Side-chain changes in a minibinder against phosphoenolpyruvate--glycerone phosphotransferase

The site on this Bacillota phosphoenolpyruvate--glycerone phosphotransferase posed a mixed chemical problem: a binder had to cover methionine and aliphatic side chains on helices and loops while accommodating the charged groups beside them. All structures were generated computationally, and every effect on binding was predicted from them rather than measured.

Target sequence: MVGIVIVSHSAKVAEGIKEMAMQMSRPEQKIIAAGGMEDGGIGTDAMKIQAAIEAADDGSGVLVLVDLGSAVLSTDVALELVDEELKERVKVADTPILEGAISAAVEASLGSPLDTVVATAEGARKLQKL

Starting binder, 67 residues: QSEELKEEFLDAAAEGREILEERFADDDDDDEEEAALFTYFILRFMDRFPAGSSGEEEFEFFKRELQ

In silico complex, binder last:
């Protein structure tokens, strides 16, 4: 089952997004919040992201969602810290983090492969609220 | 929200996934449209869930939109 890592500059934002994504996901679905810095401050922490990716993977792959573009940089650093085999099955989606997390959690809970989970997450880019 | 409602929704989502895969099965350029339609179904349910909608009701709406 594809794991989901939620990276935000705010630990509280990441936890809140995880809570919403868990509403319609199976109990065994791995959704891990990796937001904020180790000391609780605003920012991202590559070692925290690395630990989340390693915890989220069961061999099926990991989807990473990010809030601001600089979270991608911390994620890239984290990917250099994981094993090469794991790195090859991690994807970062380019999508609104909340809508992407909700849709990805449902798709992953269906047992879909990583590329399908990424596509469904990125499907949220087309939604308009106005 | 009850575990029964979650299971009903996930069953409906699995069926919706199968319908979309068959509708787009032989097309190499519609993957983006397929993903957007499935994402729309998921997020529509999540938006309406507090209003007392069931997975069955949202799935029947989704099937009508596909026709």
């Amino acid at each position: 089952m594809v794991g989901i890592v939620i990276v935000s500059h705010s630990a509280k934002v990441a936890e809140g997004i995880k809570e919403m994504a868990m509403q319609m996901s199976r109990p065994e679905q791995k959704i891990i919040a990796a937001g904020g810095m180790e000391d609780g401050g605003i920012g991202t922490d590559a070692m925290k992201i690395q630990a989340a990716i390693e915890a989220a993977d069961d061999g099926s792959g990991v989807l990473v969602l990010v809030d601001l573009g600089s979270a991608v940089l911390s994620t890239d650093v984290a990917l250099e810290l994981v094993d090469e085999e794991l790195k090859e099955r991690v994807k970062v989606a380019d999508t609104p983090i909340l809508e992407g997390a909700i849709s990805a959690a449902v798709e992953a809970s269906l047992g879909s492969p990583l590329d399908t989970v990424v596509a469904t997450a990125e499907g949220a880019r087309k939604l308009q609220k106005l | 929200q009850s575990e029964e409602l979650k299971e009903e929704f996930l069953d409906a989502a699995a069926e919706g996934r199968e319908i979309l895969e068959e509708r787009f099965a032989d097309d190499d350029d519609d993957d983006e449209e397929e993903a957007a339609l499935f994402t729309y179904f998921i997020l529509r349910f999540m938006d309406r869930f507090p209003a007392g909608s069931s997975g069955e009701e949202e799935f029947e709406f989704f099937k009508r939109e596909l026709q």

Each step modified the template, meaning the best design up to that point, and was judged against it.

Step 1 made p.Glu3Ala + p.Leu10Phe in binder helix 1. Glu3 had no stable partner, and Leu10 lay against target Arg26. The calculation disfavored the pair. No reliable pose emerged, so contacts could not explain why.

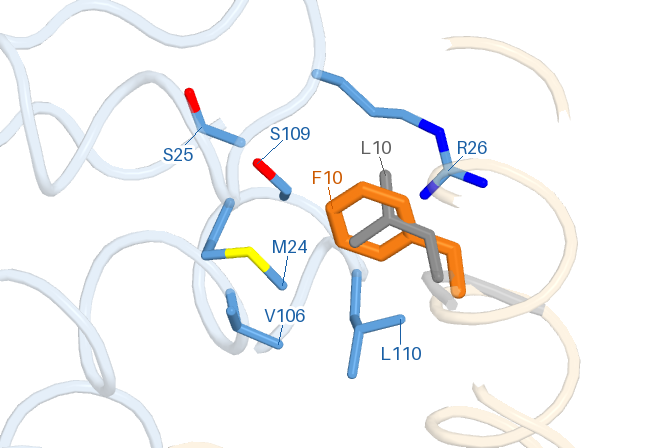
The p.Leu10Phe change near target Arg26 and Leu110, with the old side chain gray, the new orange and target residues blue. Throughout, dashed lines are the polar contacts of just the one model drawn; the discussion ignores those that don't recur across predictions.

Step 2 combined p.Gln1Met + p.Ala35Asp + p.Phe49Met. Gln1 had hydrogen-bonded to target Gln23, while Ala35 and Phe49, in helix 2, touched target Ala119 and Met24, respectively. This variant was disfavored, and its placement was uncertain. A carboxylate beside nonpolar Ala119 may have been costly.

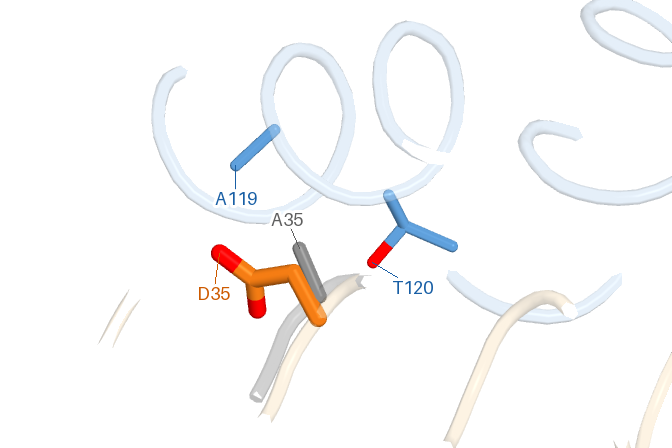
The p.Ala35Asp change beside target Ala119 and Thr120.

Step 3 introduced p.Ala14Trp + p.Ile42Pro. Ala14 had only grazed target Leu110, whereas Ile42 sat against target Ile102, Ser103 and Val106. The calculation strongly disfavored the result and gave no dependable pose. Proline, lacking a backbone amide hydrogen, probably disturbed helix 2, although the bulky tryptophan could also have interfered.

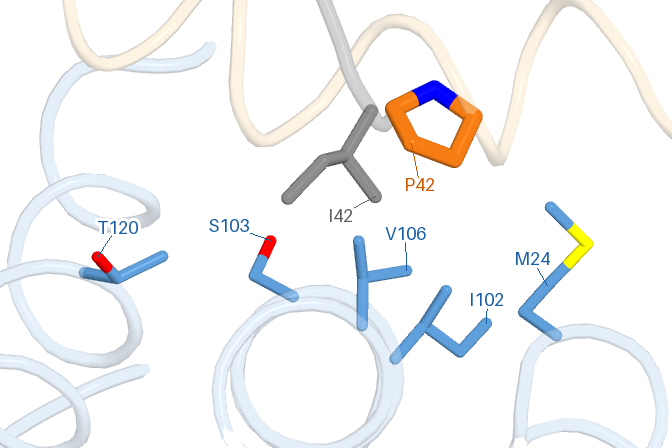
The p.Ile42Pro change facing target Ile102, Ser103 and Val106.

Step 4 altered neighbors in helix 2 with p.Phe38Tyr + p.Thr39Leu. Phe38 had contacted target Glu107 and Leu110; Thr39 had hydrogen-bonded to the backbone of target Thr120 and touched Gly123 and Ala124. The pair was heavily disfavored. Its binding geometry remained unresolved, but leucine may have been too long for a position so close to the target backbone.

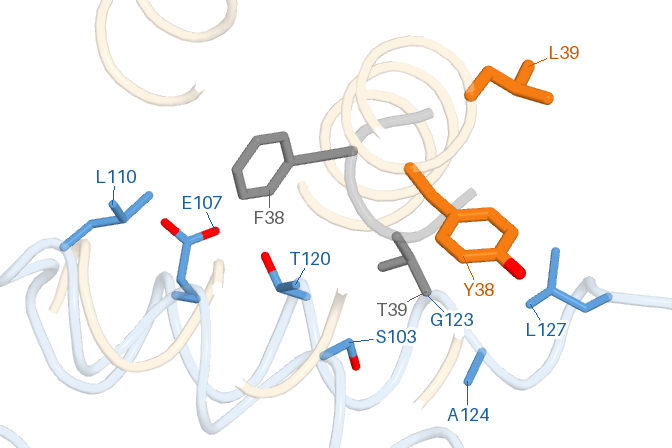
The p.Phe38Tyr + p.Thr39Leu variant overlaid on the template's pose, near target Glu107, Thr120 and Gly123.

Step 5 tested p.Lys6Gly + p.Leu10Met. Lys6 had rested on target Met24 and Ser25, hydrogen-bonding to the latter's backbone, and Leu10 had met target Arg26. The calculation disfavored this combination. Met10 additionally reached target Ser109 and Leu110, but Gly6 made no lasting contact and binder Phe49 left Met24. Losing the lysine's hydrogen bond and placing flexible glycine in a helix plausibly outweighed the gains.

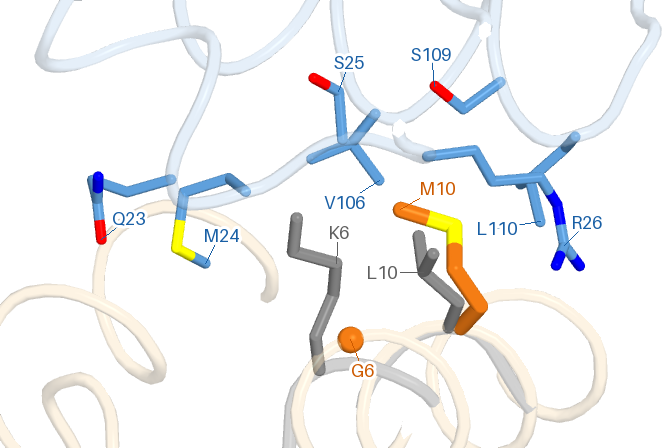
The p.Lys6Gly + p.Leu10Met changes near target Met24, Ser25 and Arg26.

Step 6, p.Thr39Gln + p.Ile42Gln, replaced the threonine bonded to target Thr120 and the isoleucine covering target Ile102, Ser103 and Val106. It was strongly disfavored, with no trustworthy pose. Burying two polar amides against this largely nonpolar surface was a likely penalty.

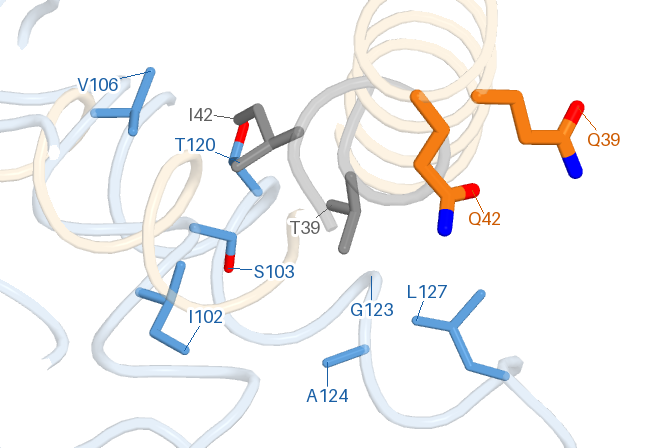
The p.Thr39Gln + p.Ile42Gln variant overlaid on the template's pose, near target Ile102, Val106 and Thr120.

Step 7 brought p.Glu18Arg + p.Phe38Met. Glu18, in helix 1, had no regular target partner, and Phe38 lay against target Glu107 and Leu110. The calculation favored the pair, and both changes entered the template. Arg18 also lacked a steady contact, while Met38 kept only Glu107. The contacts did not explain the gain; a more flexible side chain at 38 or less negative charge on this acidic binder might have helped.

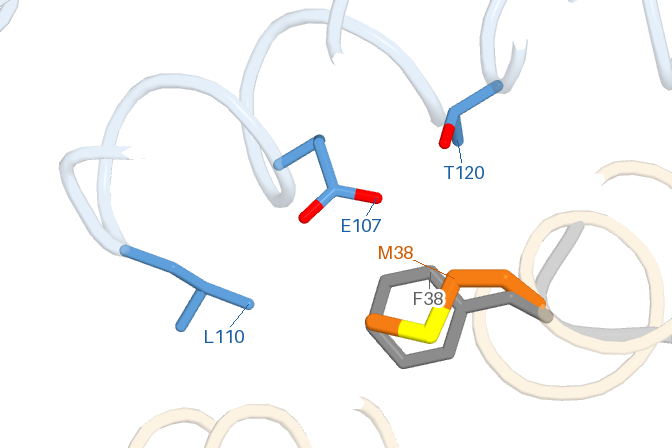
The p.Phe38Met change beside target Glu107, Leu110 and Thr120.

Step 8 applied p.Leu10Phe + p.Met38Phe + p.Lys63Arg. Leu10 had touched target Arg26 and Met38 target Glu107; Lys63, in helix 3, had no persistent contact. The set was disfavored by a wide margin. Phe10 spread across target Met24, Ser25, Arg26, Val106, Ser109 and Leu110, and Phe38 regained Leu110. Binder Lys6 lost Met24 and bonded to the target Gln23 backbone, suggesting that the ring at 10 displaced its neighbors, although reversing the earlier change at 38 could also have mattered.

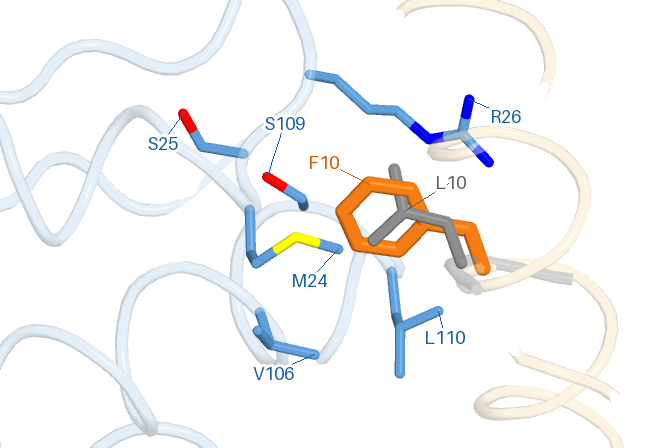
The p.Leu10Phe change among target Met24, Arg26, Val106 and Leu110.

Step 9 comprised p.Glu7Gln + p.Ala35Trp + p.Leu43Thr. Glu7 had formed a salt bridge with target Arg26, Ala35 had touched target Ala119, and Leu43 had fitted against target Glu99, Ile102 and Leu127. The calculation sharply disfavored the variant and could not place it reliably. Neutralizing the glutamate, enlarging position 35 and shortening the leucine were all plausible costs.

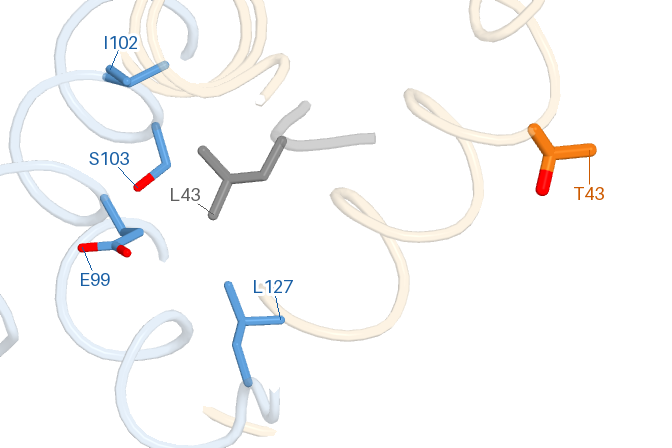
The p.Leu43Thr change overlaid on the template's pose, near target Glu99, Ile102 and Leu127.

Step 10 used p.Glu7Asp + p.Thr39Val + p.Leu43Phe, at positions that had engaged target Arg26, the Thr120 backbone and the patch around Ile102, respectively. It was strongly disfavored. Asp7 lost the salt bridge, presumably through its shorter reach. Val39 packed without the hydrogen bond, and Phe43 kept leucine's partners. Binder Phe45 and Met46 lost target Met24 and Gln23, respectively, perhaps because the larger ring shifted helix 2.

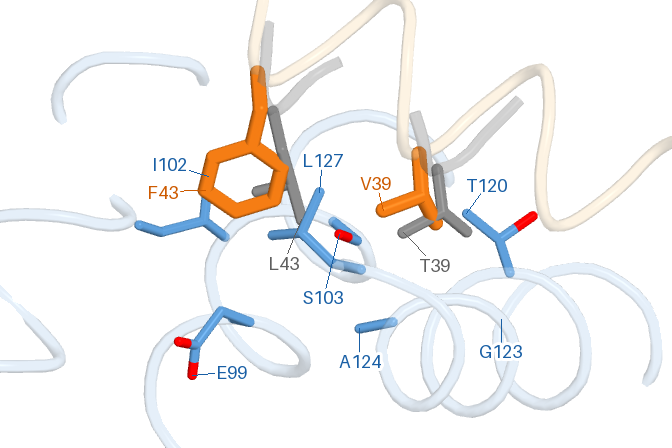
The p.Thr39Val + p.Leu43Phe changes near target Ile102, Thr120 and Leu127.

Step 11 made p.Lys6Arg + p.Met38Phe + p.Phe45Leu. Lys6 had engaged target Met24 and the Ser25 backbone, Met38 target Glu107, and Phe45 target Met24. The calculation disfavored the trio. Arg6 kept the hydrogen bond and reached target Pro27, and Phe38 added target Leu110 and Thr120, but Leu45 fell out of steady contact. Broader contact elsewhere apparently did not compensate for less coverage of Met24.

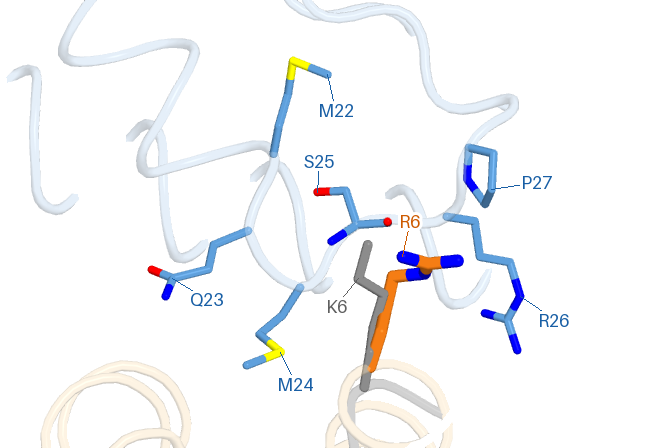
The p.Lys6Arg change along target Met24, Ser25 and Pro27.

Step 12 paired p.Leu10Phe + p.Thr39Val, replacing the leucine beside target Arg26 and the threonine bonded to target Thr120. The outcome was heavily disfavored. Phe10 again extended toward target Met24 and Val106, Val39 lost the hydrogen bond but added target Leu127, and binder Met46 lost target Gln23. Crowding by the ring was a possible cause, though neither change was tested alone.

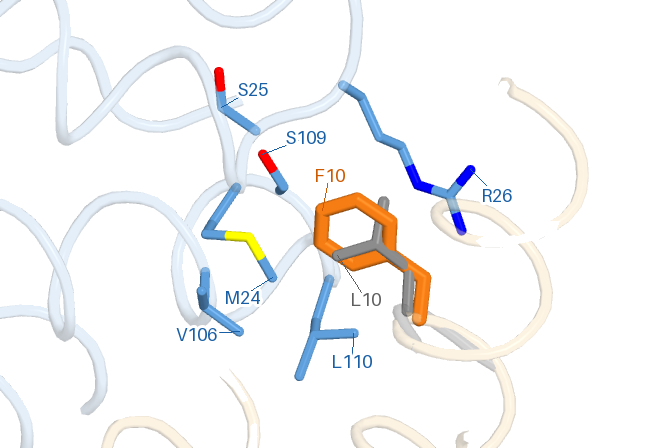
The p.Leu10Phe change near target Met24, Val106 and Ser109.

Step 13 examined p.Leu10Phe + p.Phe49Tyr, where the old residues had touched target Arg26 and Met24, respectively. This pair was disfavored by the calculation. Tyr49 retained Met24 and Phe10 spread as before, while the hydrogen bond from binder Lys6 moved from the backbone of target Ser25 to that of Gln23. That shift again suggested a poor fit for the ring at 10.

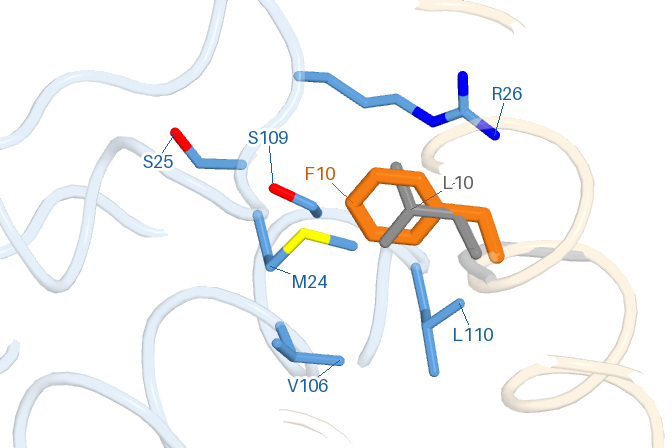
The p.Leu10Phe change beside target Ser25, Arg26 and Val106.

Step 14 placed p.Leu43Ser + p.Phe45Ile + p.Met46Ile in helix 2. Leu43 had contacted target Glu99, Ile102 and Leu127, Phe45 target Met24, and Met46 target Gln23, Met24 and Ile102. The calculation strongly disfavored the set. Ser43 kept only Leu127, Ile46 only Met24, and Ile45 no stable partner. The shorter side chains probably left too much hydrophobic surface uncovered.

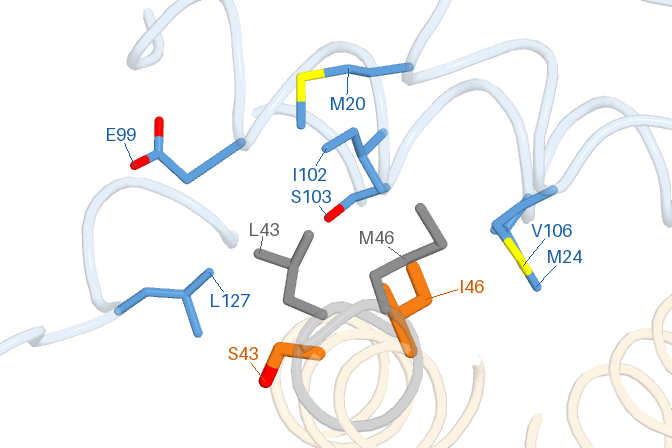
The p.Leu43Ser + p.Met46Ile changes near target Met24, Ile102 and Leu127.

Step 15 introduced p.Asp29Ala + p.Thr39Val + p.Gly55Pro. Neither Asp29, in a loop, nor Gly55, in helix 3, had a consistent contact; Thr39 had bonded to target Thr120 and touched Gly123 and Ala124. The variant was strongly favored and became the template. Val39 nestled against target Thr120, Gly123, Ala124 and Leu127, binder Ala35 lost target Ala119, and Ala29 and Pro55 gained no steady partners. Valine, similar to threonine in shape but nonpolar, may have suited this patch. However, it had also appeared in two strongly disfavored variants, so effects of the other changes on charge or backbone rigidity could have contributed.

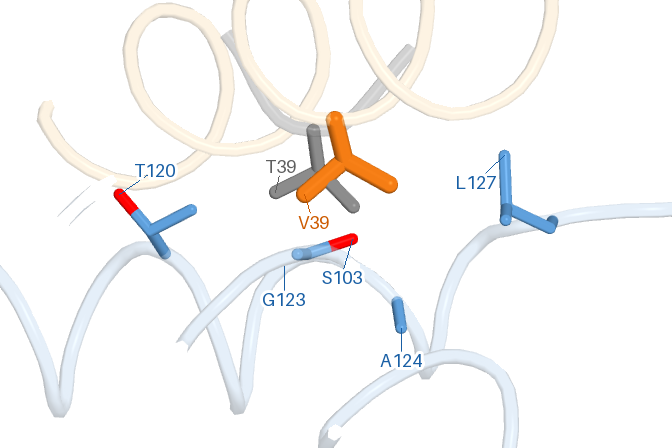
The p.Thr39Val change against target Thr120, Gly123, Ala124 and Leu127.

Step 16 tried p.Lys6Arg + p.Leu10Phe + p.Phe45Leu. Lys6 had engaged target Met24 and Ser25, Leu10 target Arg26 and Leu110, and Phe45 target Met24. The calculation disfavored it by a large margin. Arg6 retained only the Ser25 hydrogen bond, and Phe10 exchanged Leu110 for target Ser25, Val106 and Ser109. Binder Leu5 and Leu45 were off Met24, and binder Leu43 lost target Glu99 and Ile102, suggesting looser packing along both helices.

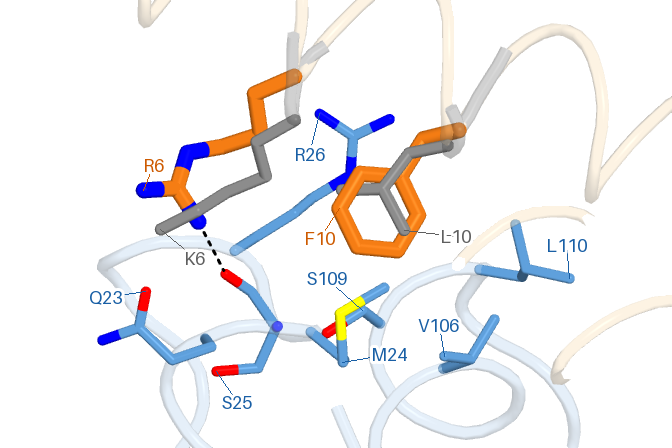
The p.Lys6Arg + p.Leu10Phe changes near target Met24, Ser25, Arg26 and Val106.

The best design came from step 15 and carried p.Glu18Arg + p.Asp29Ala + p.Phe38Met + p.Thr39Val + p.Gly55Pro. The calculation strongly favored it over the start and modelled its interface with confidence.

Final binder: QSEELKEEFLDAAAEGRRILEERFADDDADDEEEAALMVYFILRFMDRFPAGSSPEEEFEFFKRELQ

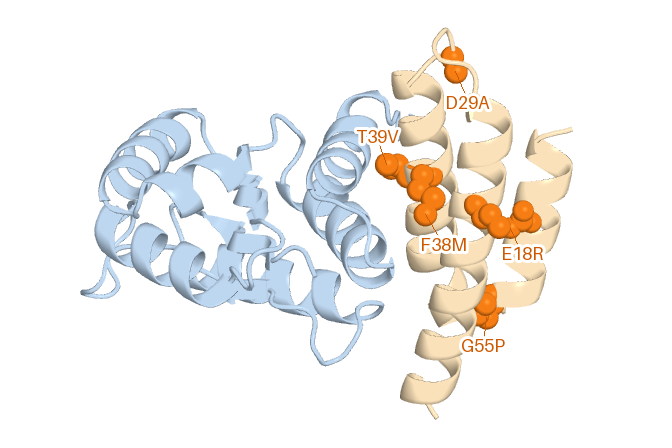
The final complex, with the target pale blue, the binder pale orange and side chains that differ from the start as orange spheres.

Overall, the predictions favored a closely fitted hydrophobic face with polar anchors around it. In binder helix 2, this meant compact Val39 against target Gly123 and Ala124, aliphatic Ile42 and Leu43 over target Val106 and Ile102, and the longer Phe45, Met46 and Phe49 around target Met24. In helix 1, Leu5, Phe9, Leu10 and Ala13 extended the nonpolar cover from target Met24 to Leu110. Binder Lys6 bonded to the target Ser25 backbone, while binder Glu7, Arg17 and Glu32 paired with target Arg26, Glu107 and Lys126, respectively.

Because changes always came in groups, individual preferences remained inferences. The predictions favored avoiding phenylalanine at binder position 10, long side chains at 39, glycine or arginine at 6, proline or glutamine at 42, small polar residues at 43, and replacements that gave up the salt bridge at 7 or the reach of 45 and 46.